The surface this minibinder covers on chicken cathepsin K, a cysteine protease, is a short helical stretch bearing a proline, a glutamine and a phenylalanine, together with the loops beside it. All structures and binding changes here are computed predictions rather than measurements.

Target sequence: APAAVDWRRKGYVTPVKDQGQCGSCWAFSSVGALEGQLKRRTGKLLSLSPQNLVYCVSNNNGCGGGYMTNAFEYVRLNRGIDSEDAYPYIGQDESCMYSPTGKAAKCRGYREIPEDNEKALKRAVARIGPVSVGIDASLPSFQFYSRGVYYDTGCNPENINHAVLAVGYGAQKGTKHWIIKNSWGTEWGNKGYVLLARNMKQTCGIANLASFPKM

Starting binder: SEEIEKLEKRLLSFMNRNLGAKSFEVDGNEVYLYFYPGVTLTEEDYKQMEIMTEAFLELKEEILKQ

This is the structural model for those sequences.
Amino acid sequence: APAAVDWRRKGYVTPVKDQGQCGSCWAFSSVGALEGQLKRRTGKLLSLSPQNLVYCVSNNNGCGGGYMTNAFEYVRLNRGIDSEDAYPYIGQDESCMYSPTGKAAKCRGYREIPEDNEKALKRAVARIGPVSVGIDASLPSFQFYSRGVYYDTGCNPENINHAVLAVGYGAQKGTKHWIIKNSWGTEWGNKGYVLLARNMKQTCGIANLASFPKM
Amino acid sequence: SEEIEKLEKRLLSFMNRNLGAKSFEVDGNEVYLYFYPGVTLTEEDYKQMEIMTEAFLELKEEILKQ
């Protein structure tokens, strides 16, 4: 695997979004991974609908949380997911309004990264594209992150409470990192991104709930 | 300053996303949060508010010392 990968430079990553007051991070993480695979398969980059997932994935909890793997399975069983334009984000739980005419992508299933295996995660990001991941984002240091490689020994890999998207990896001044797309708008972090420490003794659990869709 | 404005936006974003806060103001060492109508906070929410507002005030003071 290469020493560094950044899928943003290959046109695999849509603009940073803002989930608002809805706990829909899992939906934004899921569409981000699907968007990358859609680009890989078709050469087209477009935003897919997190609202389609928030309201239609019945075994998740909508704005109360959910799992990316349930979202990928929903897209497989439903035989599609709408584009953002066809099913815009409103950040609330409502009736499922999926429309086949708005369909922009499909999913054939998903694969999970072996738990606590950043080497496997690196291989997946390098070979497949952006990967959905879970992290502990609860610390004030994360909430106020602005630049550099984020590392805080208080981070708890057993307390996965936020879903984000690993769009690459690399190193900055000798410190290895993951390139992470968040869904808290462009004013958070570094234009909506965080560089999260990679292969360090203490982690935020990035490899503990990681998956990607098969397309 | 620009740095303090960024901290304020991040505090508001956290409080809005997690607690339903509409806005806030800072008066000395106190942070006053204003909520949308109908918001009900748990004991855990109050703990989160305290942790985050204390972290905000500490970072603000560090910026002001520069």

The binder lays two helices on this patch. Its L7, R10, L11, M52, F56 and L59 surround target F144, while its I51, M52 and A55 cover target P140. Each variant is made from the current lead, initially the starting binder, and compared with it.

How does R10M/R17Y/I51L look for binding? Binder R10 hydrogen-bonds to the backbone of target F144, Y145 and G189. R17 hydrogen-bonds to target Q143 and lies against target W184, and I51 rests on target P140.

Prediction: Poor; binding deteriorates sharply, and the variant is dropped. The binder cannot be placed reliably on the target. Losing the arginines' hydrogen bonds may contribute, but no single substitution can be blamed.

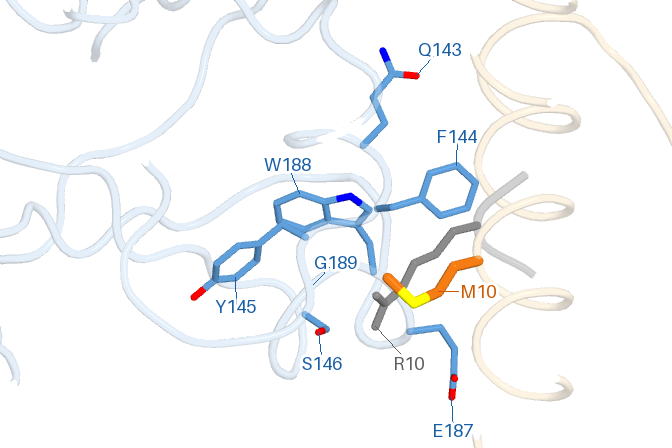
Binder R10M near target F144, Y145 and G189, with the old side chain gray, the new one orange and target residues blue. Each close-up shows one of several predicted models, with close polar atoms joined by dashes; only those that persist from model to model count as bonds in the text.

Is this binder improved by Q48L? Q48, in the second helix, has no lasting contact with the target.

Prediction: It appears not; binding stays about the same. Leucine finds no partner either, and the current lead stands.

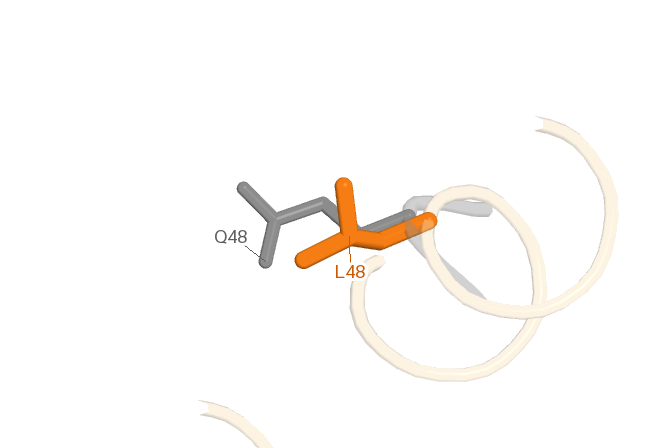
Binder Q48L, with no target residue near enough to draw.

Gain, loss or no change from F14Y/A21V/Y36D? F14, in the first helix, leans on target Q143, while the binder's loop residues A21 and Y36 only graze target Q21.

Prediction: Gain, and this becomes the current lead. Y14 still leans on target Q143, V21 has no stable contact, and D36 just brushes target Q21. Binder F56 leaves target F144. These contacts do not explain the gain.

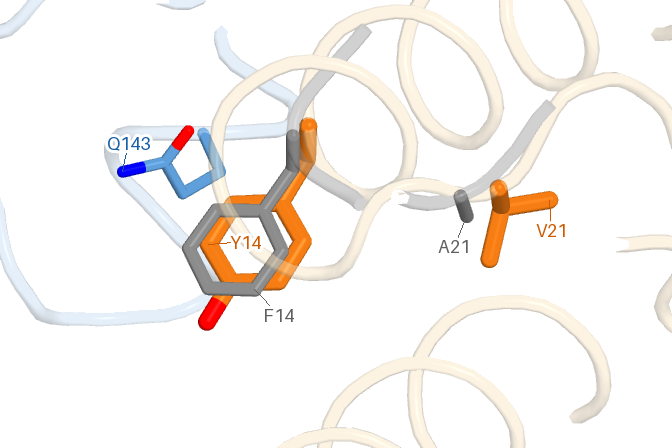
Binder F14Y and A21V, with target Q143.

How does E3W/Y14S/R17E look for binding? All lie in the first helix, where E3 skims target R147, Y14 and R17 engage target Q143, and R17 also meets target W184.

Prediction: Poor; binding falls steeply, and the variant is discarded. No dependable bound arrangement emerges. Removing a ring and reversing a charge beside target Q143 could be responsible, though the added tryptophan cannot be excluded.

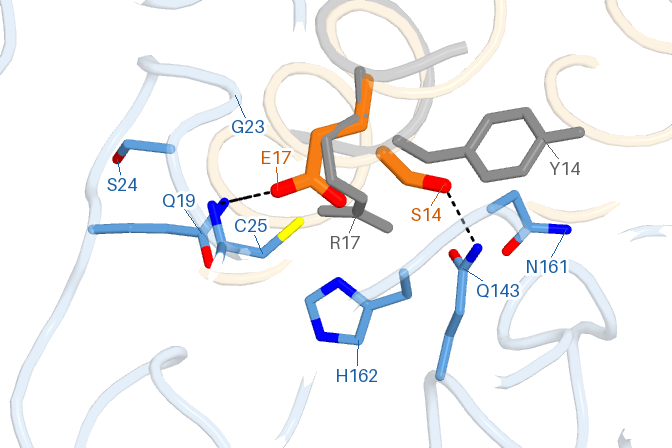
R17E and Y14S, with the old binder overlaid on the new pose near target C25, Q143 and H162.

Is this binder improved by S13G/E44D? S13 sits in the first helix and E44 in the second, neither in regular contact with the target.

Prediction: It appears so, and both substitutions join the current lead. The new residues make no regular contact either, and glycine usually destabilizes helices, so the reason is unclear.

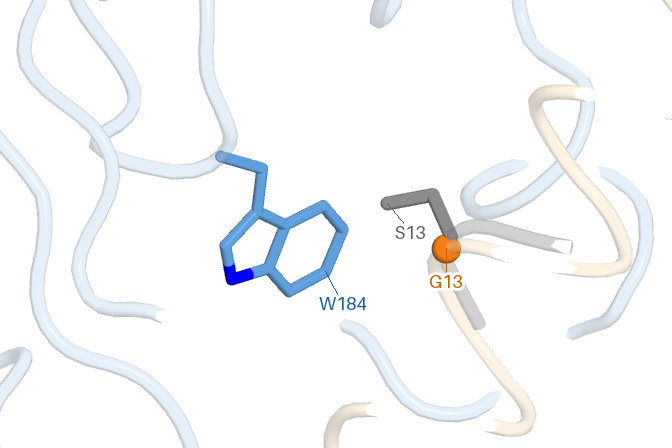
Binder S13G, with target W184.

Gain, loss or no change from Q48E/L59I? In the second helix, Q48 now grazes target S138, and L59 presses against target F144.

Prediction: Loss, so neither is kept. E48 has no stable partner, and I59 still meets target F144. Binder K9, R10 and F56 gain packing contacts, but I51 leaves target P140 and R10 loses its bond to the backbone of target F144. Isoleucine's different branching may shift the helices, although the new charge could also matter.

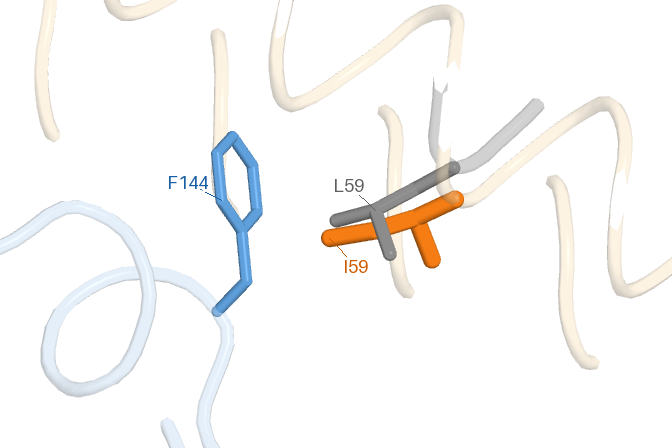
Binder L59I beside target F144.

How does F24L look for binding? F24 lies in the binder's first strand, without a persistent target contact.

Prediction: Promising: binding improves, and L24 is carried forward. Leucine also stays off the target, so the effect is presumably indirect, perhaps through the binder's own packing.

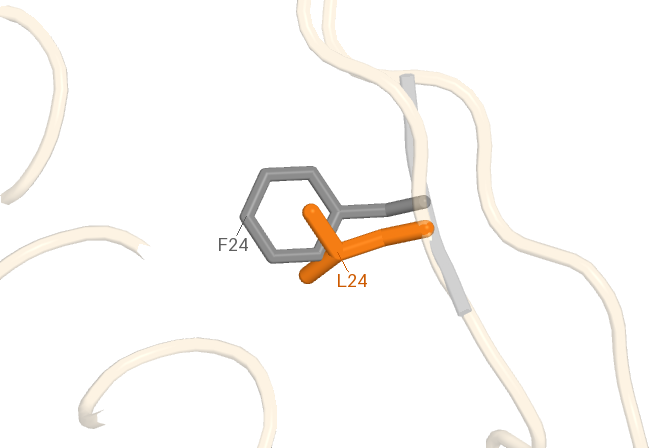
Binder F24L, with no target residue within drawing range.

Is this binder improved by R10F? Besides its hydrogen bonds to the target backbone, R10 lies against target F144 and S146.

Prediction: It appears not; binding worsens, and arginine stays. F10 contacts target F144 and W188, but its ring cannot donate hydrogen bonds. It probably occupies the space while leaving the target's backbone oxygens without a partner.

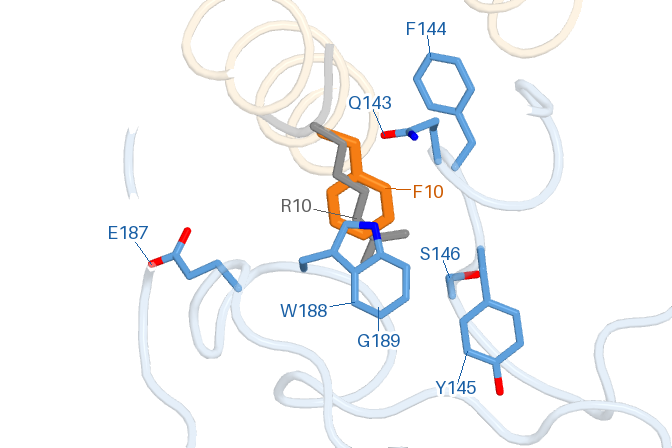
Binder R10F among target F144, S146, W188 and G189.

Gain, loss or no change from T40K/T42N? Both threonines sit in a binder loop that does not engage the target at these positions.

Prediction: No change to speak of, and neither is adopted. K40 and N42 likewise find no partner, which may be why they matter little.

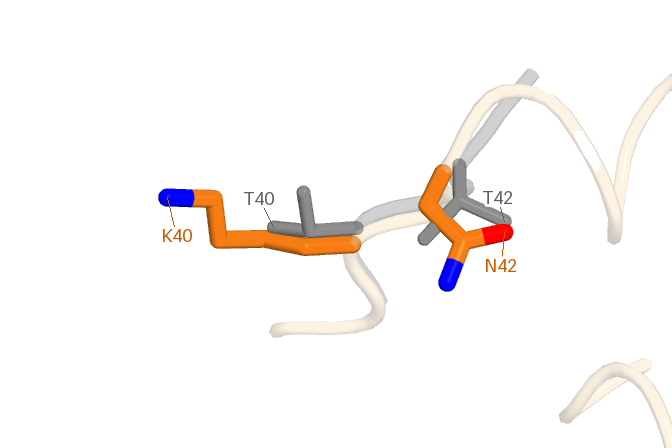
Binder T40K and T42N, with no target residue close enough to show.

How does L7I/N16Y look for binding? In the first helix, L7 touches target F144, while N16 rests on target Q21 and hydrogen-bonds to it through the binder backbone.

Prediction: Somewhat poor; binding slips slightly, so the current lead stands. I7 keeps the contact with target F144, and Y16 keeps both links to target Q21 while reaching target G20. Added contact evidently need not help, though the cost cannot be assigned to either substitution.

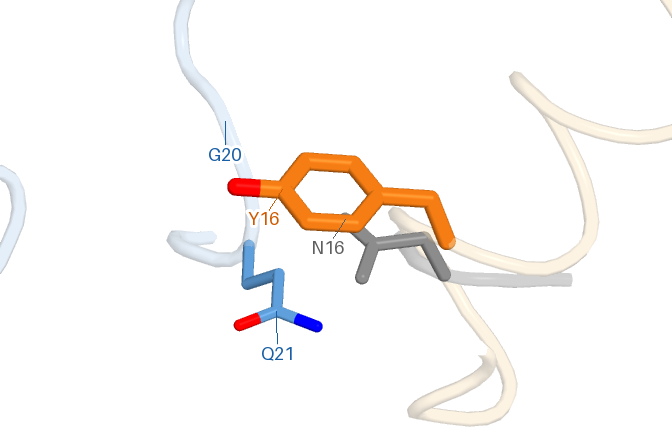
Binder N16Y beside target G20 and Q21.

Is this binder improved by R10S/Y14N? R10 bonds to the backbone of target F144, Y145 and G189, and Y14 lies on target Q143.

Prediction: It appears not; little changes, and the pair is set aside. S10 touches target F144 and N14 hydrogen-bonds to target Q143, while binder N16 and D36 lose hydrogen bonds to target Q21. Binder K6 now reaches target S146 and the backbone of target E187 and G189, possibly compensating for the missing arginine.

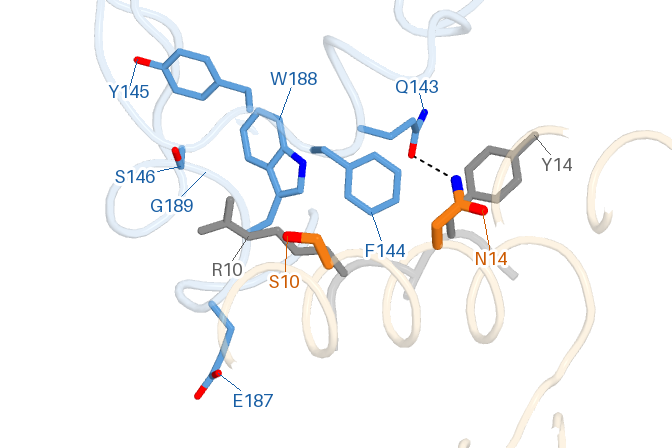
Binder R10S and Y14N near target Q143, F144, E187 and G189.

Gain, loss or no change from M15F/T42N/K65S? These binder residues lie in the first helix, a loop and the second helix, and none holds on to the target.

Prediction: Essentially no change, and the variant is not retained. The replacements make no lasting target contact either.

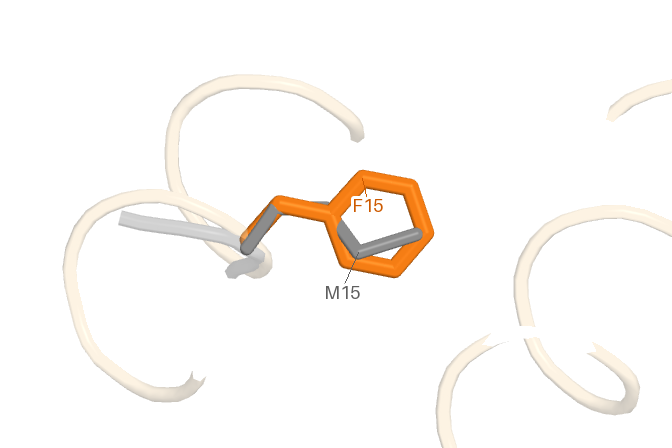
Binder M15F, with no target residue near enough to appear.

How does I51W look for binding? I51, in the second helix, sits against target P140.

Prediction: Poor; binding deteriorates greatly, and isoleucine stays. W51 reaches target L139 as well as P140, but binder M52 comes off target F144 and D36 loses its bond to target Q21. The bulky ring likely wedges the binder out of position.

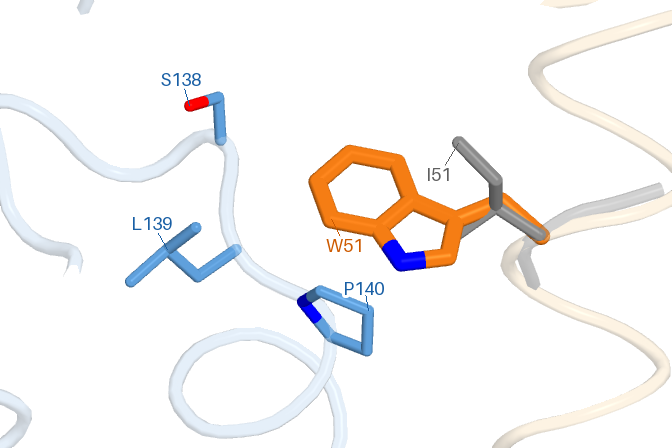
Binder I51W beside target S138, L139 and P140.

Is this binder improved by N16E? N16 nestles against target Q21 and makes a backbone hydrogen bond to it.

Prediction: It appears not; binding becomes far worse, and the substitution is dropped. E16 keeps the hydrogen bond but loses the packing. Binder D36 also loses its bond to target Q21, and A55 leaves target P140. A second negative charge near D36 may unsettle this edge of the interface.

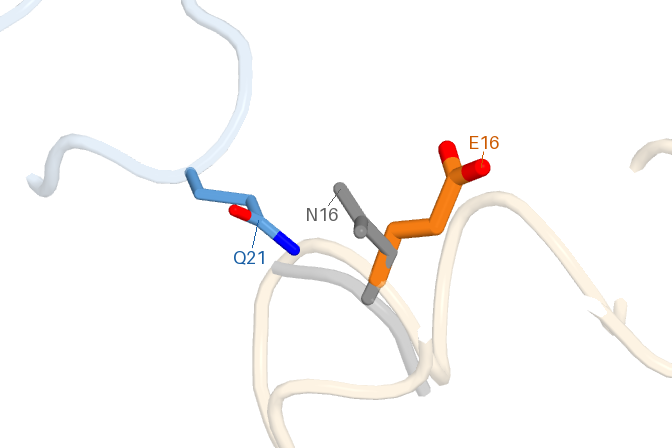
Binder N16E beside target Q21.

Gain, loss or no change from T42N/L57F? Neither T42, in a loop, nor L57, in the second helix, consistently touches the target.

Prediction: A slight gain, and both enter the current lead. Neither new residue engages the target, and binder R10 loses its bond to the backbone of target F144, so the contacts offer no explanation. T42N appears in earlier neutral variants, but neither substitution is tested alone.

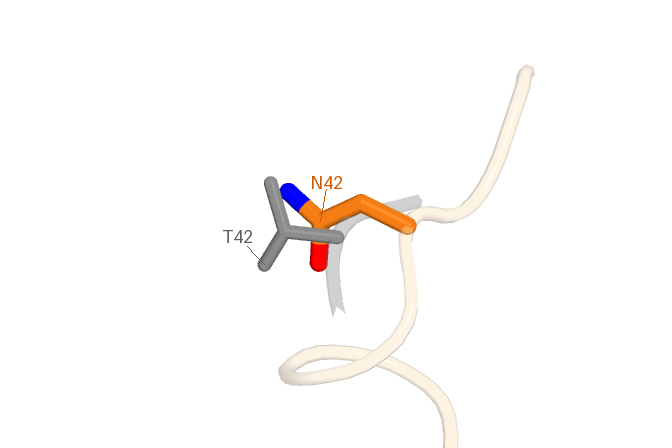
Binder T42N, with no target residue close enough to draw.

How does L11I look for binding? L11, in the first helix, is part of the cluster around target F144.

Prediction: Poor; binding drops sharply, and leucine stays. I11 still touches target F144 and binder R10 regains its bond to that residue's backbone, but binder F56 loses contact with it. Isoleucine branches closer to the backbone than leucine, which probably distorts a close fit.

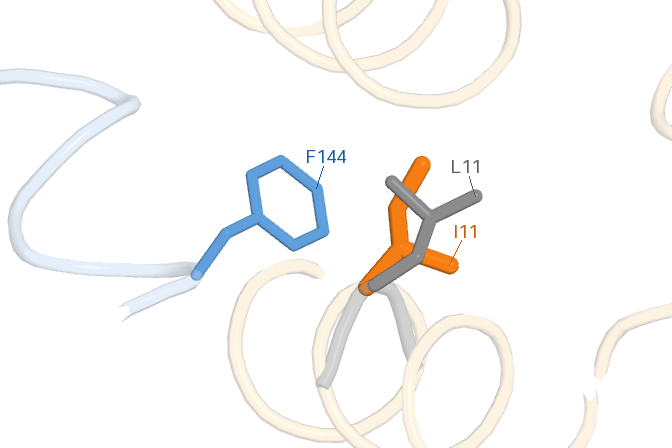
Binder L11I beside target F144.

Is this binder improved by R10A? R10 now lies against target F144 and S146 and bonds to the backbone of target Y145 and G189.

Prediction: It appears so, slightly, and alanine is kept. A10 still touches target F144, while binder K6 takes up target S146 and the backbone of target G189. As with serine, a small side chain seems to let the lysine in, whereas phenylalanine may block it.

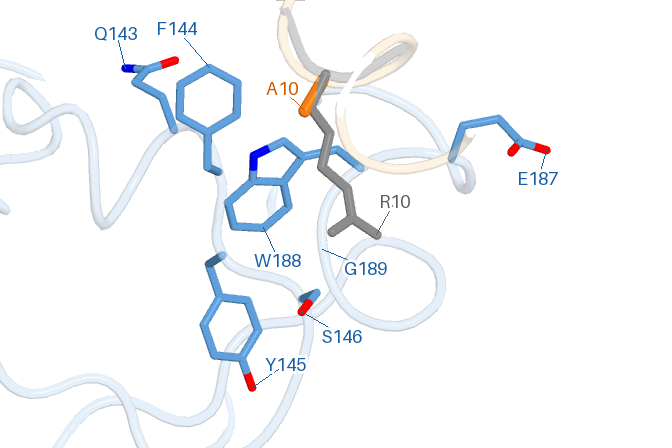
Binder R10A among target F144, Y145, S146 and G189.

The best design overall carries R10A/S13G/F14Y/A21V/F24L/Y36D/T42N/E44D/L57F and is predicted to bind far better than the start, with a confidently modelled interface.

Final binder: SEEIEKLEKALLGYMNRNLGVKSLEVDGNEVYLYFDPGVTLNEDDYKQMEIMTEAFFELKEEILKQ

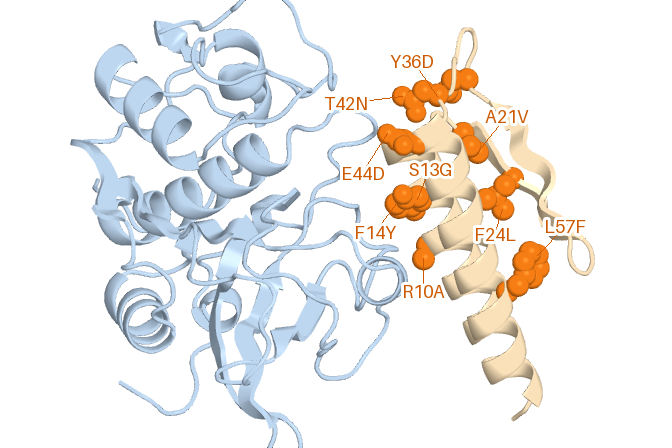
The whole final complex, with the target pale blue, the binder pale orange and side chains that differ from the start as orange spheres.

The predictions favor a closely fitted hydrophobic cup around target F144, built from binder L7, A10, L11, M52, F56 and L59, with M52 and A55 covering target P140. Shape matters here: leucine is favored over isoleucine at binder position 11, and isoleucine over tryptophan at 51. At binder position 10 they slightly prefer alanine to arginine, with K6 supplying a hydrogen bond to the target backbone, and they disfavor phenylalanine.

Around the cup, the favored design keeps binder Y14 and R17 on target Q143, R17 on target W184, and a neutral N16 alongside D36 at target Q21. Binder E3 and K9 form salt bridges with target R147 and E187, respectively. Several predicted gains come from positions without direct contact, so the scaffold deserves attention too. The predictions argue against glutamate at binder position 16 and, less certainly, against replacing R17, since both variants that do so fare far worse but carry other substitutions as well.